Mutating a nanobody against a heme oxygenase

The target is a biliverdin-producing heme oxygenase from Paenibacillaceae, an enzyme that opens the heme ring. The binder is a nanobody of 116 residues, numbered sequentially along its chain rather than by an antibody scheme.

Target sequence: MGSTIMERLRQETAEQHERMEENRYARGIMAGSLDRAGYRRYLELFYGFIRPAEERIYPDAQLQAQGLDEGARRKAPLLERDLQALGLGADEIGRLPRCGELPDLSTPARKLGYLYVLEGSTLGGQIISRKLAASLGLEPDSGLRYFHAYGDDTRSRWLEMRSLIQQGSQGQEDETVAAARETFALLERWVEASA

Starting nanobody: QVQLQESGGGLVQAGGSLRLSCVASGRSISNDDMVWFRQAPGKERKFVAAIHDKVTVYAESVKGRFTISRDNAKNTVHLQMNSLKPEDTAVYYCHSEDVLRRKGYWGKGTQVTVSS

Computed backbone of the complex, before any changes:
């Protein structure tokens, strides 16, 4: 019985996934010790990576034809609202550093690898959101929109994304896996270099 | 340990219906993502349908014809297959995914053959 693309993705990114959970921001959140300034910095780093990545993956006519709801999946606007709620003005957000080393997102199959990483992270984001709410007194409207993600719909949105990846990566699974691994590695490097 | 057992396959004429069942033992599947896959001879395994809680997702090729459902009291997932076509001929596999424990389980499959 051969491995499905989702089994490959899970197995071949497991090490990278673990390393992302071990960065000092993630550890601080789980320990309840990351303060508001540290949390804002973490969001700035995600914004610096996700904003330019989304400019490269969207719009995509092929993925839209396969059922991708791009408006629902965009995360940069959520990060912008969180940063504003945490005290940054529009000019400050516009001047935040952007990651210059992004994964190769030139094909729909590679974009699905990116989406595996970012959409898969929304499951762990539910735990992070509850930790931050408890430690910093935050709510979605005051800085937790990104980690709150789809709220009660997060598992159903993941199930939909799994279906899209399984169907959309057929015949190009190696590219999807490579892009997912690149996404984890480059995001980790970006977060660690800016710590 | 955890076992998934499919049943309900068989031979059916085009336009007919079959209902597949997958019974789990060894753990509760109520919190799992439950998935049906199918594999035609010489082809890769392909997604058919999935369910988590009450949310369902279908491959485009089966939308409107197949219905996935779950009976948690019987620890069972079903696939109702209507308006069957010869292209639906395959071995159908039940798959349970425990996302939090990062484990997946497969059934042994059940053959569905649709004659023209």
């Amino acid at each position: 019985m051969g491995s499905t693309i989702m089994e490959r993705l899970r197995q071949e990114t497991a090490e990278q996934h673990e390393r992302m959970e071990e960065n000092r921001y993630a550890r601080g959140i789980m320990a309840g010790s990351l303060d508001r300034a540290g949390y804002r910095r973490y969001l700035e780093l995600f914004y610096g990576f996700i904003r330019p990545a989304e400019e490269r993956i969207y719009p995509d006519a092929q993925l839209q034809a396969q059922g991708l709801d791009e408006g629902a999946r965009r995360k940069a606007p959520l990060l912008e609202r969180d940063l504003q709620a945490l005290g940054l003005g529009a000019d400050e957000i516009g001047r935040l550093p952007r990651c210059g080393e992004l994964p190769d997102l030139s094909t729909p199959a590679r974009k699905l690898g990116y989406l595996y990483v970012l959409e898969g992270s929304t499951l762990g984001g539910q735990i992070i959101s509850r930790k931050l709410a408890a430690s910093l007194g935050l709510e979605p409207d005051s800085g937790l929109r990104y980690f709150h993600a789809y709220g009660d719909d997060t598992r159903s949105r993941w199930l939909e994304m799994r279906s899209l990846i399984q169907q959309g990566s057929q015949g190009q699974e190696d590219e999807t896996v490579a892009a997912a691994r690149e996404t984890f590695a480059l995001l980790e490097r970006w977060v660690e270099a800016s710590a | 340990q955890v076992q998934l057992q499919e049943s309900g396959g068989g031979l059916v004429q085009a336009g007919g219906s079959l209902r597949l069942s997958c019974v789990a033992s060894g753990r509760s599947i109520s919190n799992d993502d439950m998935v049906w896959f199918r594999q035609a001879p010489g082809k890769e395994r392909k997604f058919v349908a999935a369910i988590h809680d009450k949310v369902t997702v279908y491959a485009e090729s089966v939308k409107g014809r197949f219905t996935i459902s779950r009976d948690n009291a019987k620890n069972t997932v079903h696939l109702q297959m209507n308006s069957l076509k010869p292209e639906d001929t395959a071995v159908y596999y039940c798959h349970s995914e425990d996302v939090l424990r990062r484990k997946g389980y497969w059934g042994k499959g059940t053959q569905v053959t649709v004659s023209s």

The site is mostly helical, taking in the target's N-terminal region, L123 and the stretch from R155 to E173. Every structure and binding effect here is computed, not measured. Each variant is compared with the baseline, the best design so far, which at first is the starting nanobody.

What do H52W and V55T, both in the binder's CDR2 loop, do together? The starting nanobody has no reliable pose, so neither old residue has contacts to describe. Result: predicted binding is weaker. The variant has no reliable pose either, leaving the drop unexplained.

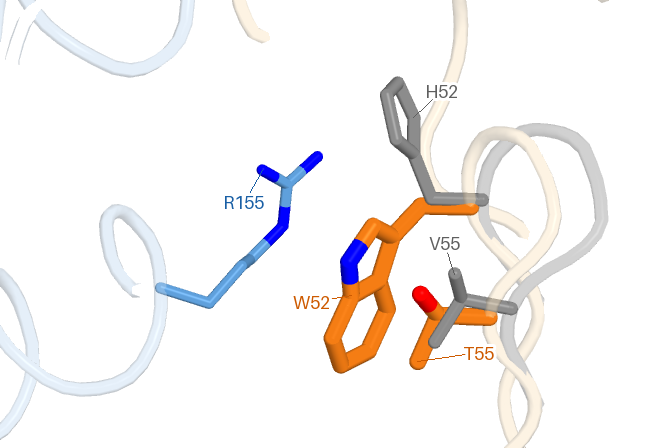
H52W and V55T near target R155, with the old binder laid onto the new pose, old side chains gray, new ones orange and target residues blue. In every panel, a dashed line is a polar contact in that particular model; only those that persist from model to model count as bonds in the text.

What if V55T is paired with V99E in CDR3? Again, neither valine has known contacts. Result: computed binding goes up, and this becomes the baseline. A pose emerges in which T55 packs on target S156 and L159, while E99 lies against L123 and W158 and forms a salt bridge with R162. An acid plausibly suits this arginine-rich surface, though neither mutation is tested alone.

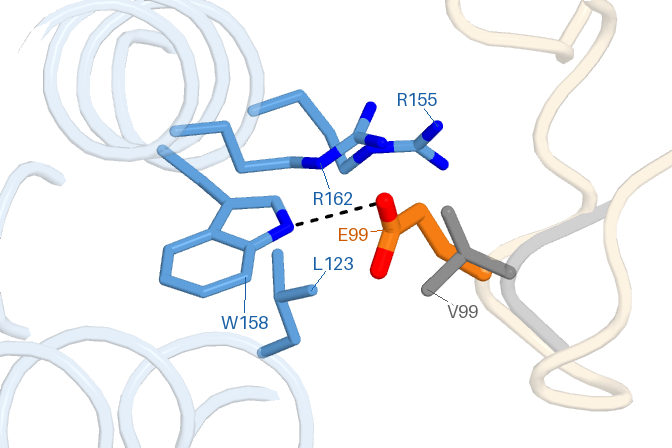
V99E with target L123, R155, W158 and R162.

How does H95F fare at the base of CDR3, where the histidine grazes target E7 and R162? Result: predicted binding is much weaker, and the pose becomes uncertain. A larger, nonpolar ring may fit poorly beside these charged residues.

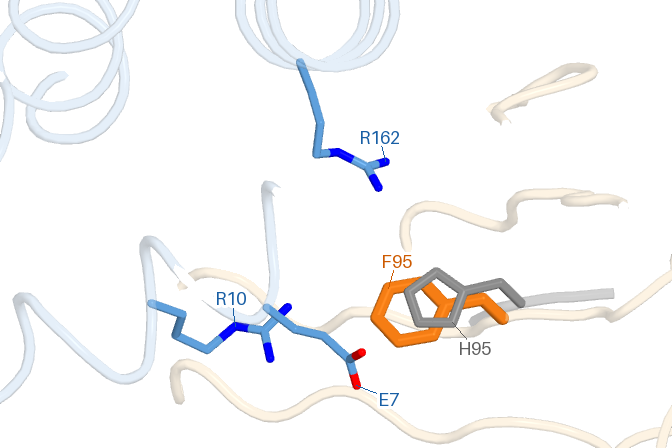
H95F with target E7, R10 and R162.

What follows from T56S in CDR2? The threonine makes no consistent contact with the target. Result: computed binding hardly moves, so the baseline stays. S56 brushes target L159, and binder E99 loses its contact with L123. The threonine's methyl group seems to matter little.

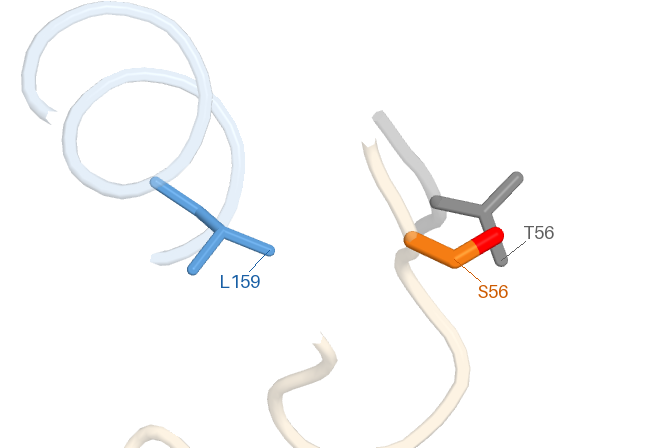
T56S with target L159.

What does T55M do next door, where the threonine packs on target S156 and L159? Result: computed binding falls sharply. No dependable pose remains, perhaps because methionine is too long for a position so close to the helix.

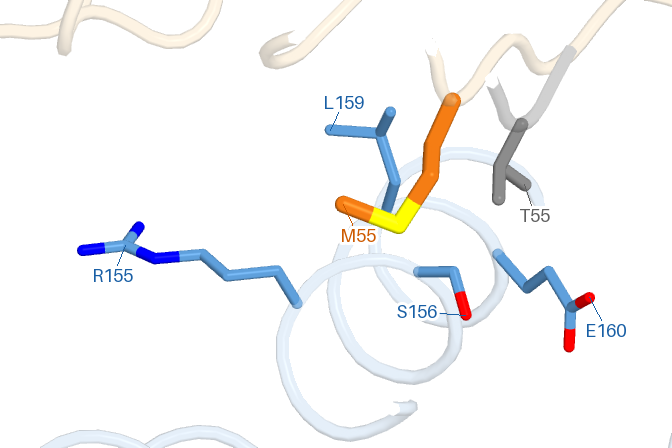
T55M with target R155, S156, L159 and E160.

What about D33R in CDR1 together with V57P in CDR2? D33 forms salt bridges with target R155 and R162 and touches L159, while V57 packs on L159, E160 and S163. Result: predicted binding is far weaker, with no settled pose. Arginine would face two like charges, and proline could distort the backbone, so either or both may be responsible.

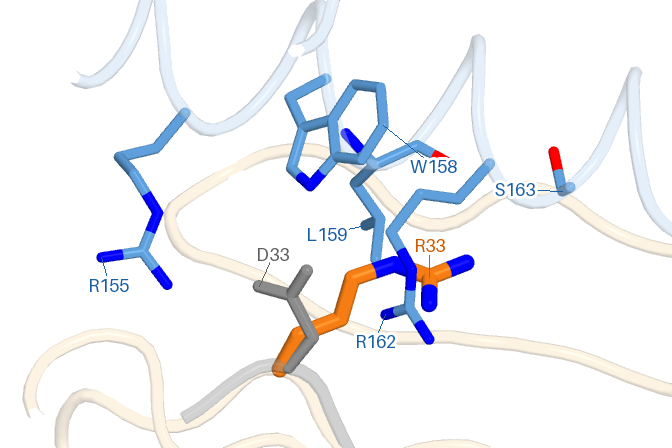
D33R with target R155, W158, L159, R162 and S163, the variant laid onto the earlier design's pose.

How does G104S in CDR3 play out? The glycine only skims target R10. Result: computed binding rises greatly, and the mutation is carried forward. S104 hydrogen-bonds to target E7 and R10 and packs on E7, although binder E99 loses contact with L123 and binder R102 with H17. A small hydroxyl side chain probably supplies polar contacts that glycine cannot.

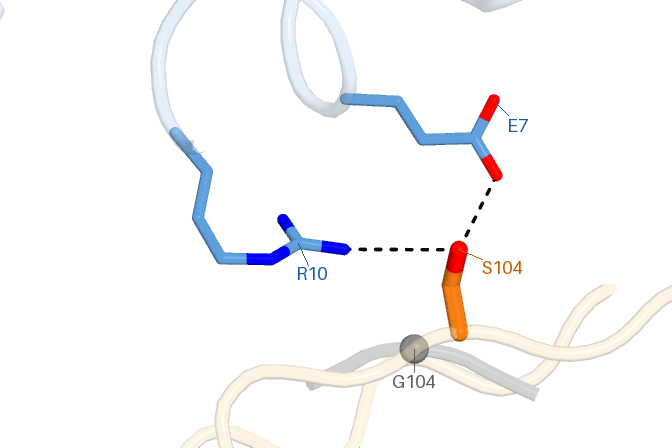
G104S with target E7 and R10.

What happens with A50Y in CDR2, where the alanine lightly touches target L159 and S163? Result: predicted binding is much weaker, and the pose is no longer reliable. The gap above the helix is probably too narrow for tyrosine.

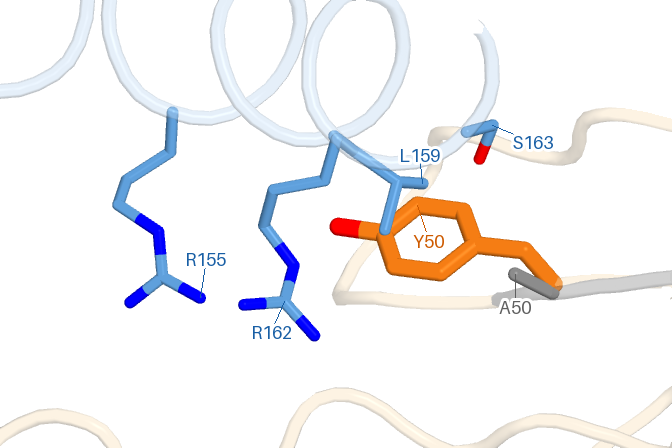
A50Y with target R155, L159, R162 and S163, the variant laid onto the earlier design's pose.

What does H95F do now that S104 is present? Here the histidine just grazes target E7. Result: computed binding again drops steeply. This time a pose holds, with F95 packed on E7. Pressing a nonpolar ring against a carboxylate may cost more than the added contact returns.

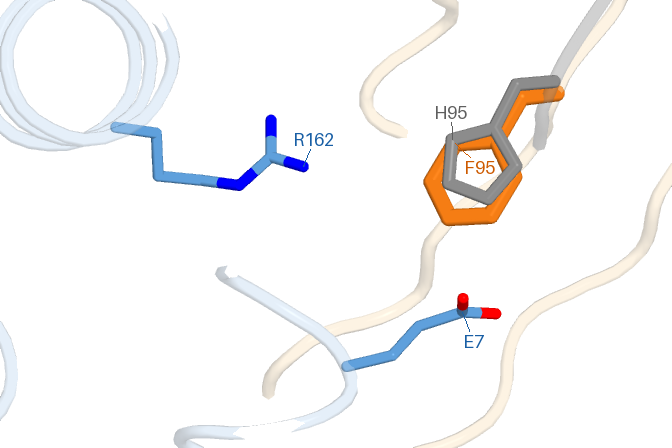
H95F with target E7 and R162.

How does R102L in CDR3 compare? The arginine packs on target R10 and hydrogen-bonds to it through the backbone. Result: predicted binding weakens greatly, leaving no clear pose. Leucine has the same backbone, which suggests that the side chain matters, perhaps through its length and polar tip.

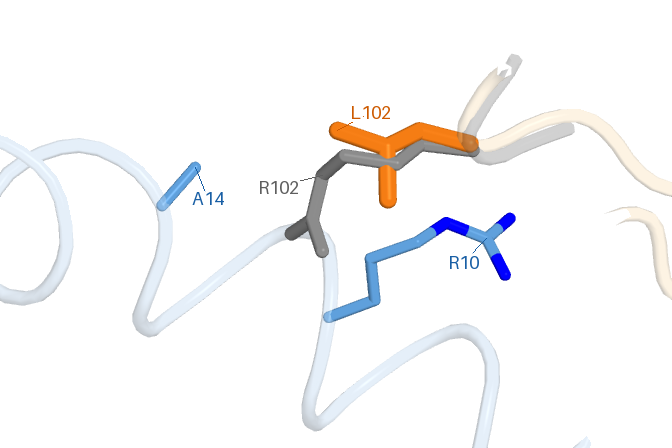
R102L with target R10 and A14.

What comes of E97Y, also in CDR3? The glutamate forms salt bridges with target R10 and R162 and packs on R162. Result: computed binding goes down a long way, and no trustworthy pose is found. Tyrosine removes the charge between two arginines and adds bulk, both likely costs.

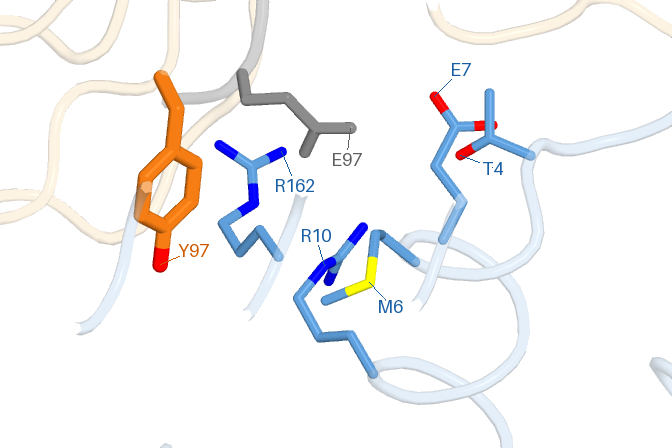
E97Y with target T4, M6, E7, R10 and R162.

What if D33E and R102K are made together? D33 pairs with target R155 and R162 and touches L159, while R102 has its packing and backbone hydrogen bond with R10. Result: predicted binding is far weaker, although both charges are preserved. K102 keeps the R10 contacts, and E33 packs on L159 and R162 but forms a salt bridge only with R162. Elsewhere in the binder, H52 loses its hydrogen bond to R155, E97 stops packing on R162, and H95 gains a hydrogen bond to E7. Side-chain shape may matter, but the loss cannot be assigned to either mutation.

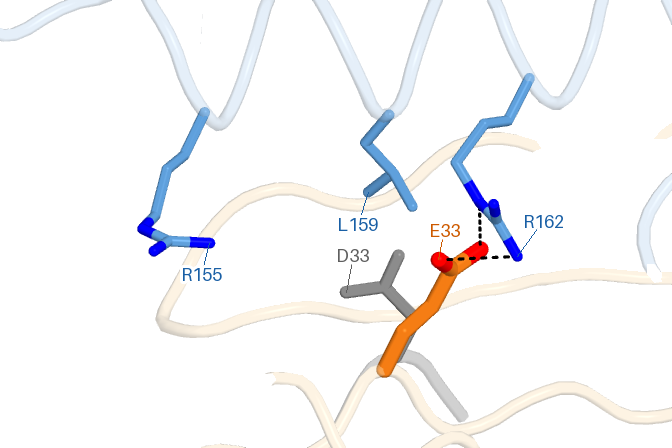
D33E with target R155, L159 and R162.

What is the effect of N31S in CDR1, where the asparagine makes glancing contact with target R155? Result: computed binding is essentially unchanged, and N31 stays. Serine touches R155 just as lightly, suggesting that this side chain contributes little.

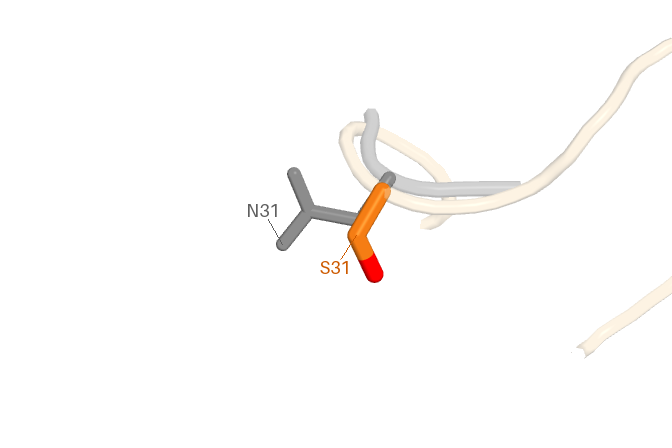
N31S, with no target residue close enough to be drawn.

How does D33I fare on its own? The aspartate bridges target R155 and R162 and rests on L159. Result: predicted binding is about the same, and the baseline keeps D33. I33 packs on L159 and R162 without salt bridges, while binder H52 loses its contacts with R155 and E97 its packing on R162. Nonpolar packing may compensate, so an acid appears optional here. The H52 and E97 losses also occur with D33E and R102K, making them a poor explanation for that variant's drop.

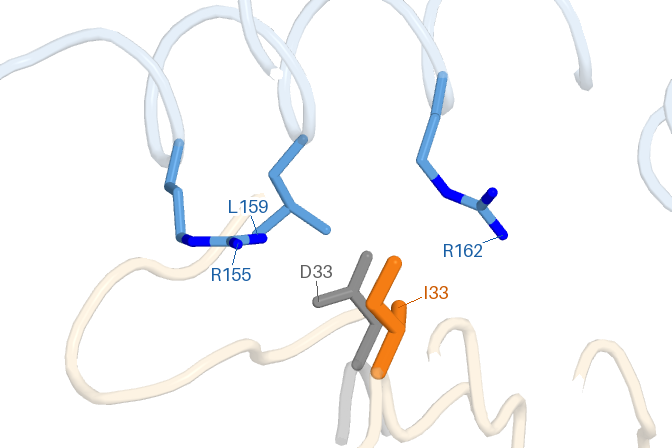
D33I with target R155, L159 and R162.

What does T55P do to the threonine's packing on target S156 and L159? Result: computed binding falls heavily, and the pose becomes unreliable. Proline lacks both the hydroxyl and the backbone NH, and it may bend CDR2 out of shape.

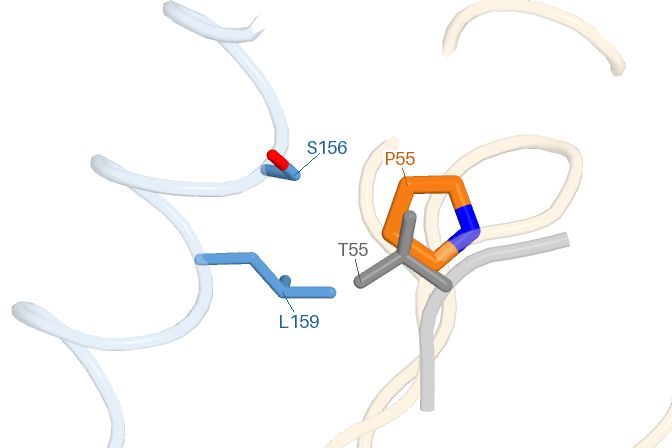
T55P with target S156 and L159.

What about E97D, which shortens the acid that bridges target R10 and R162 and packs on R162? Result: predicted binding is much stronger, giving a new baseline. D97 keeps all these contacts, binder E99 regains its packing on L123, and binder R102 now sits close to the like charge of R10. The contacts do not readily explain so large a gain, though a shorter acid may fit better between the arginines.

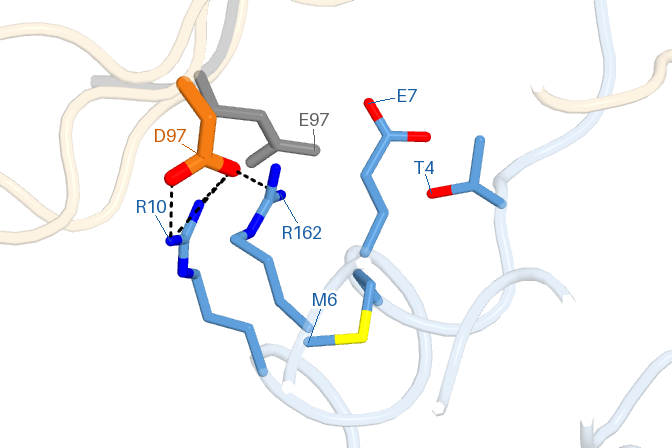
E97D with target T4, M6, E7, R10 and R162.

What happens when R102D reverses that charge? The arginine packs on target R10, positive beside positive. Result: computed binding goes down sharply. D102 forms a salt bridge with R10 but no longer packs on it, and binder E99 switches its salt bridge from R10 to R162. Binder A50 and D97 lose packing on L159 and R162 respectively, while R45 gains a hydrogen bond to the S3 backbone and H95 one to E7. As with leucine, the long arginine side chain seems hard to replace.

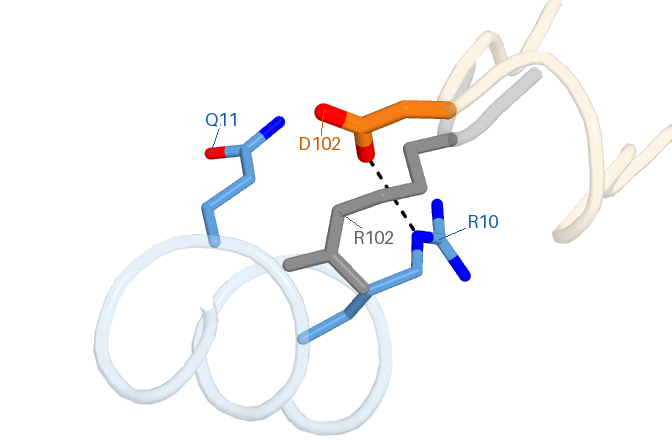
R102D with target R10 and Q11, the old binder laid onto the new pose.

The best design carries V55T, E97D, V99E and G104S. Its predicted binding is far stronger than that of the start, and its interface is modelled with confidence.

Final nanobody: QVQLQESGGGLVQAGGSLRLSCVASGRSISNDDMVWFRQAPGKERKFVAAIHDKTTVYAESVKGRFTISRDNAKNTVHLQMNSLKPEDTAVYYCHSDDELRRKSYWGKGTQVTVSS

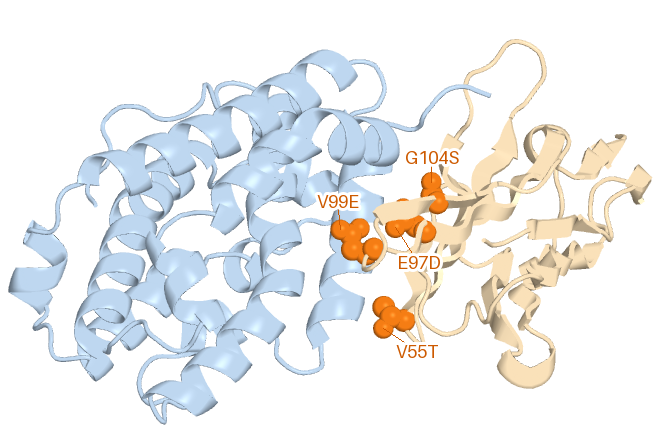
The whole final complex, with the target pale blue, the binder pale orange and side chains that differ from the start as orange spheres.

Against this target, the predictions favor acids in CDR3: D97 between target R10 and R162, where aspartate outperforms glutamate, and E99 reaching R10 and L123. They also favor a serine at binder position 104 to hydrogen-bond with target E7, and keeping H95 and R102.

Around target L159, the predictions favor compact binder side chains: A50, T55 and V57, with aspartate or isoleucine at 33 and H52 alongside to meet R155. Binder positions 31 and 56 tolerate serine. The framework adds contacts that no variant tests, with F37 and F47 on the target helix around Q166, E44 at Q170, and R45, Y93 and W106 at the target's N-terminus.

The changes to avoid, by these predictions, are aromatic rings at binder positions 50 and 97, phenylalanine at 95, methionine or proline at 55, and leucine or aspartate at 102. Opposite charges alone are an unreliable guide, since fit appears to matter as much.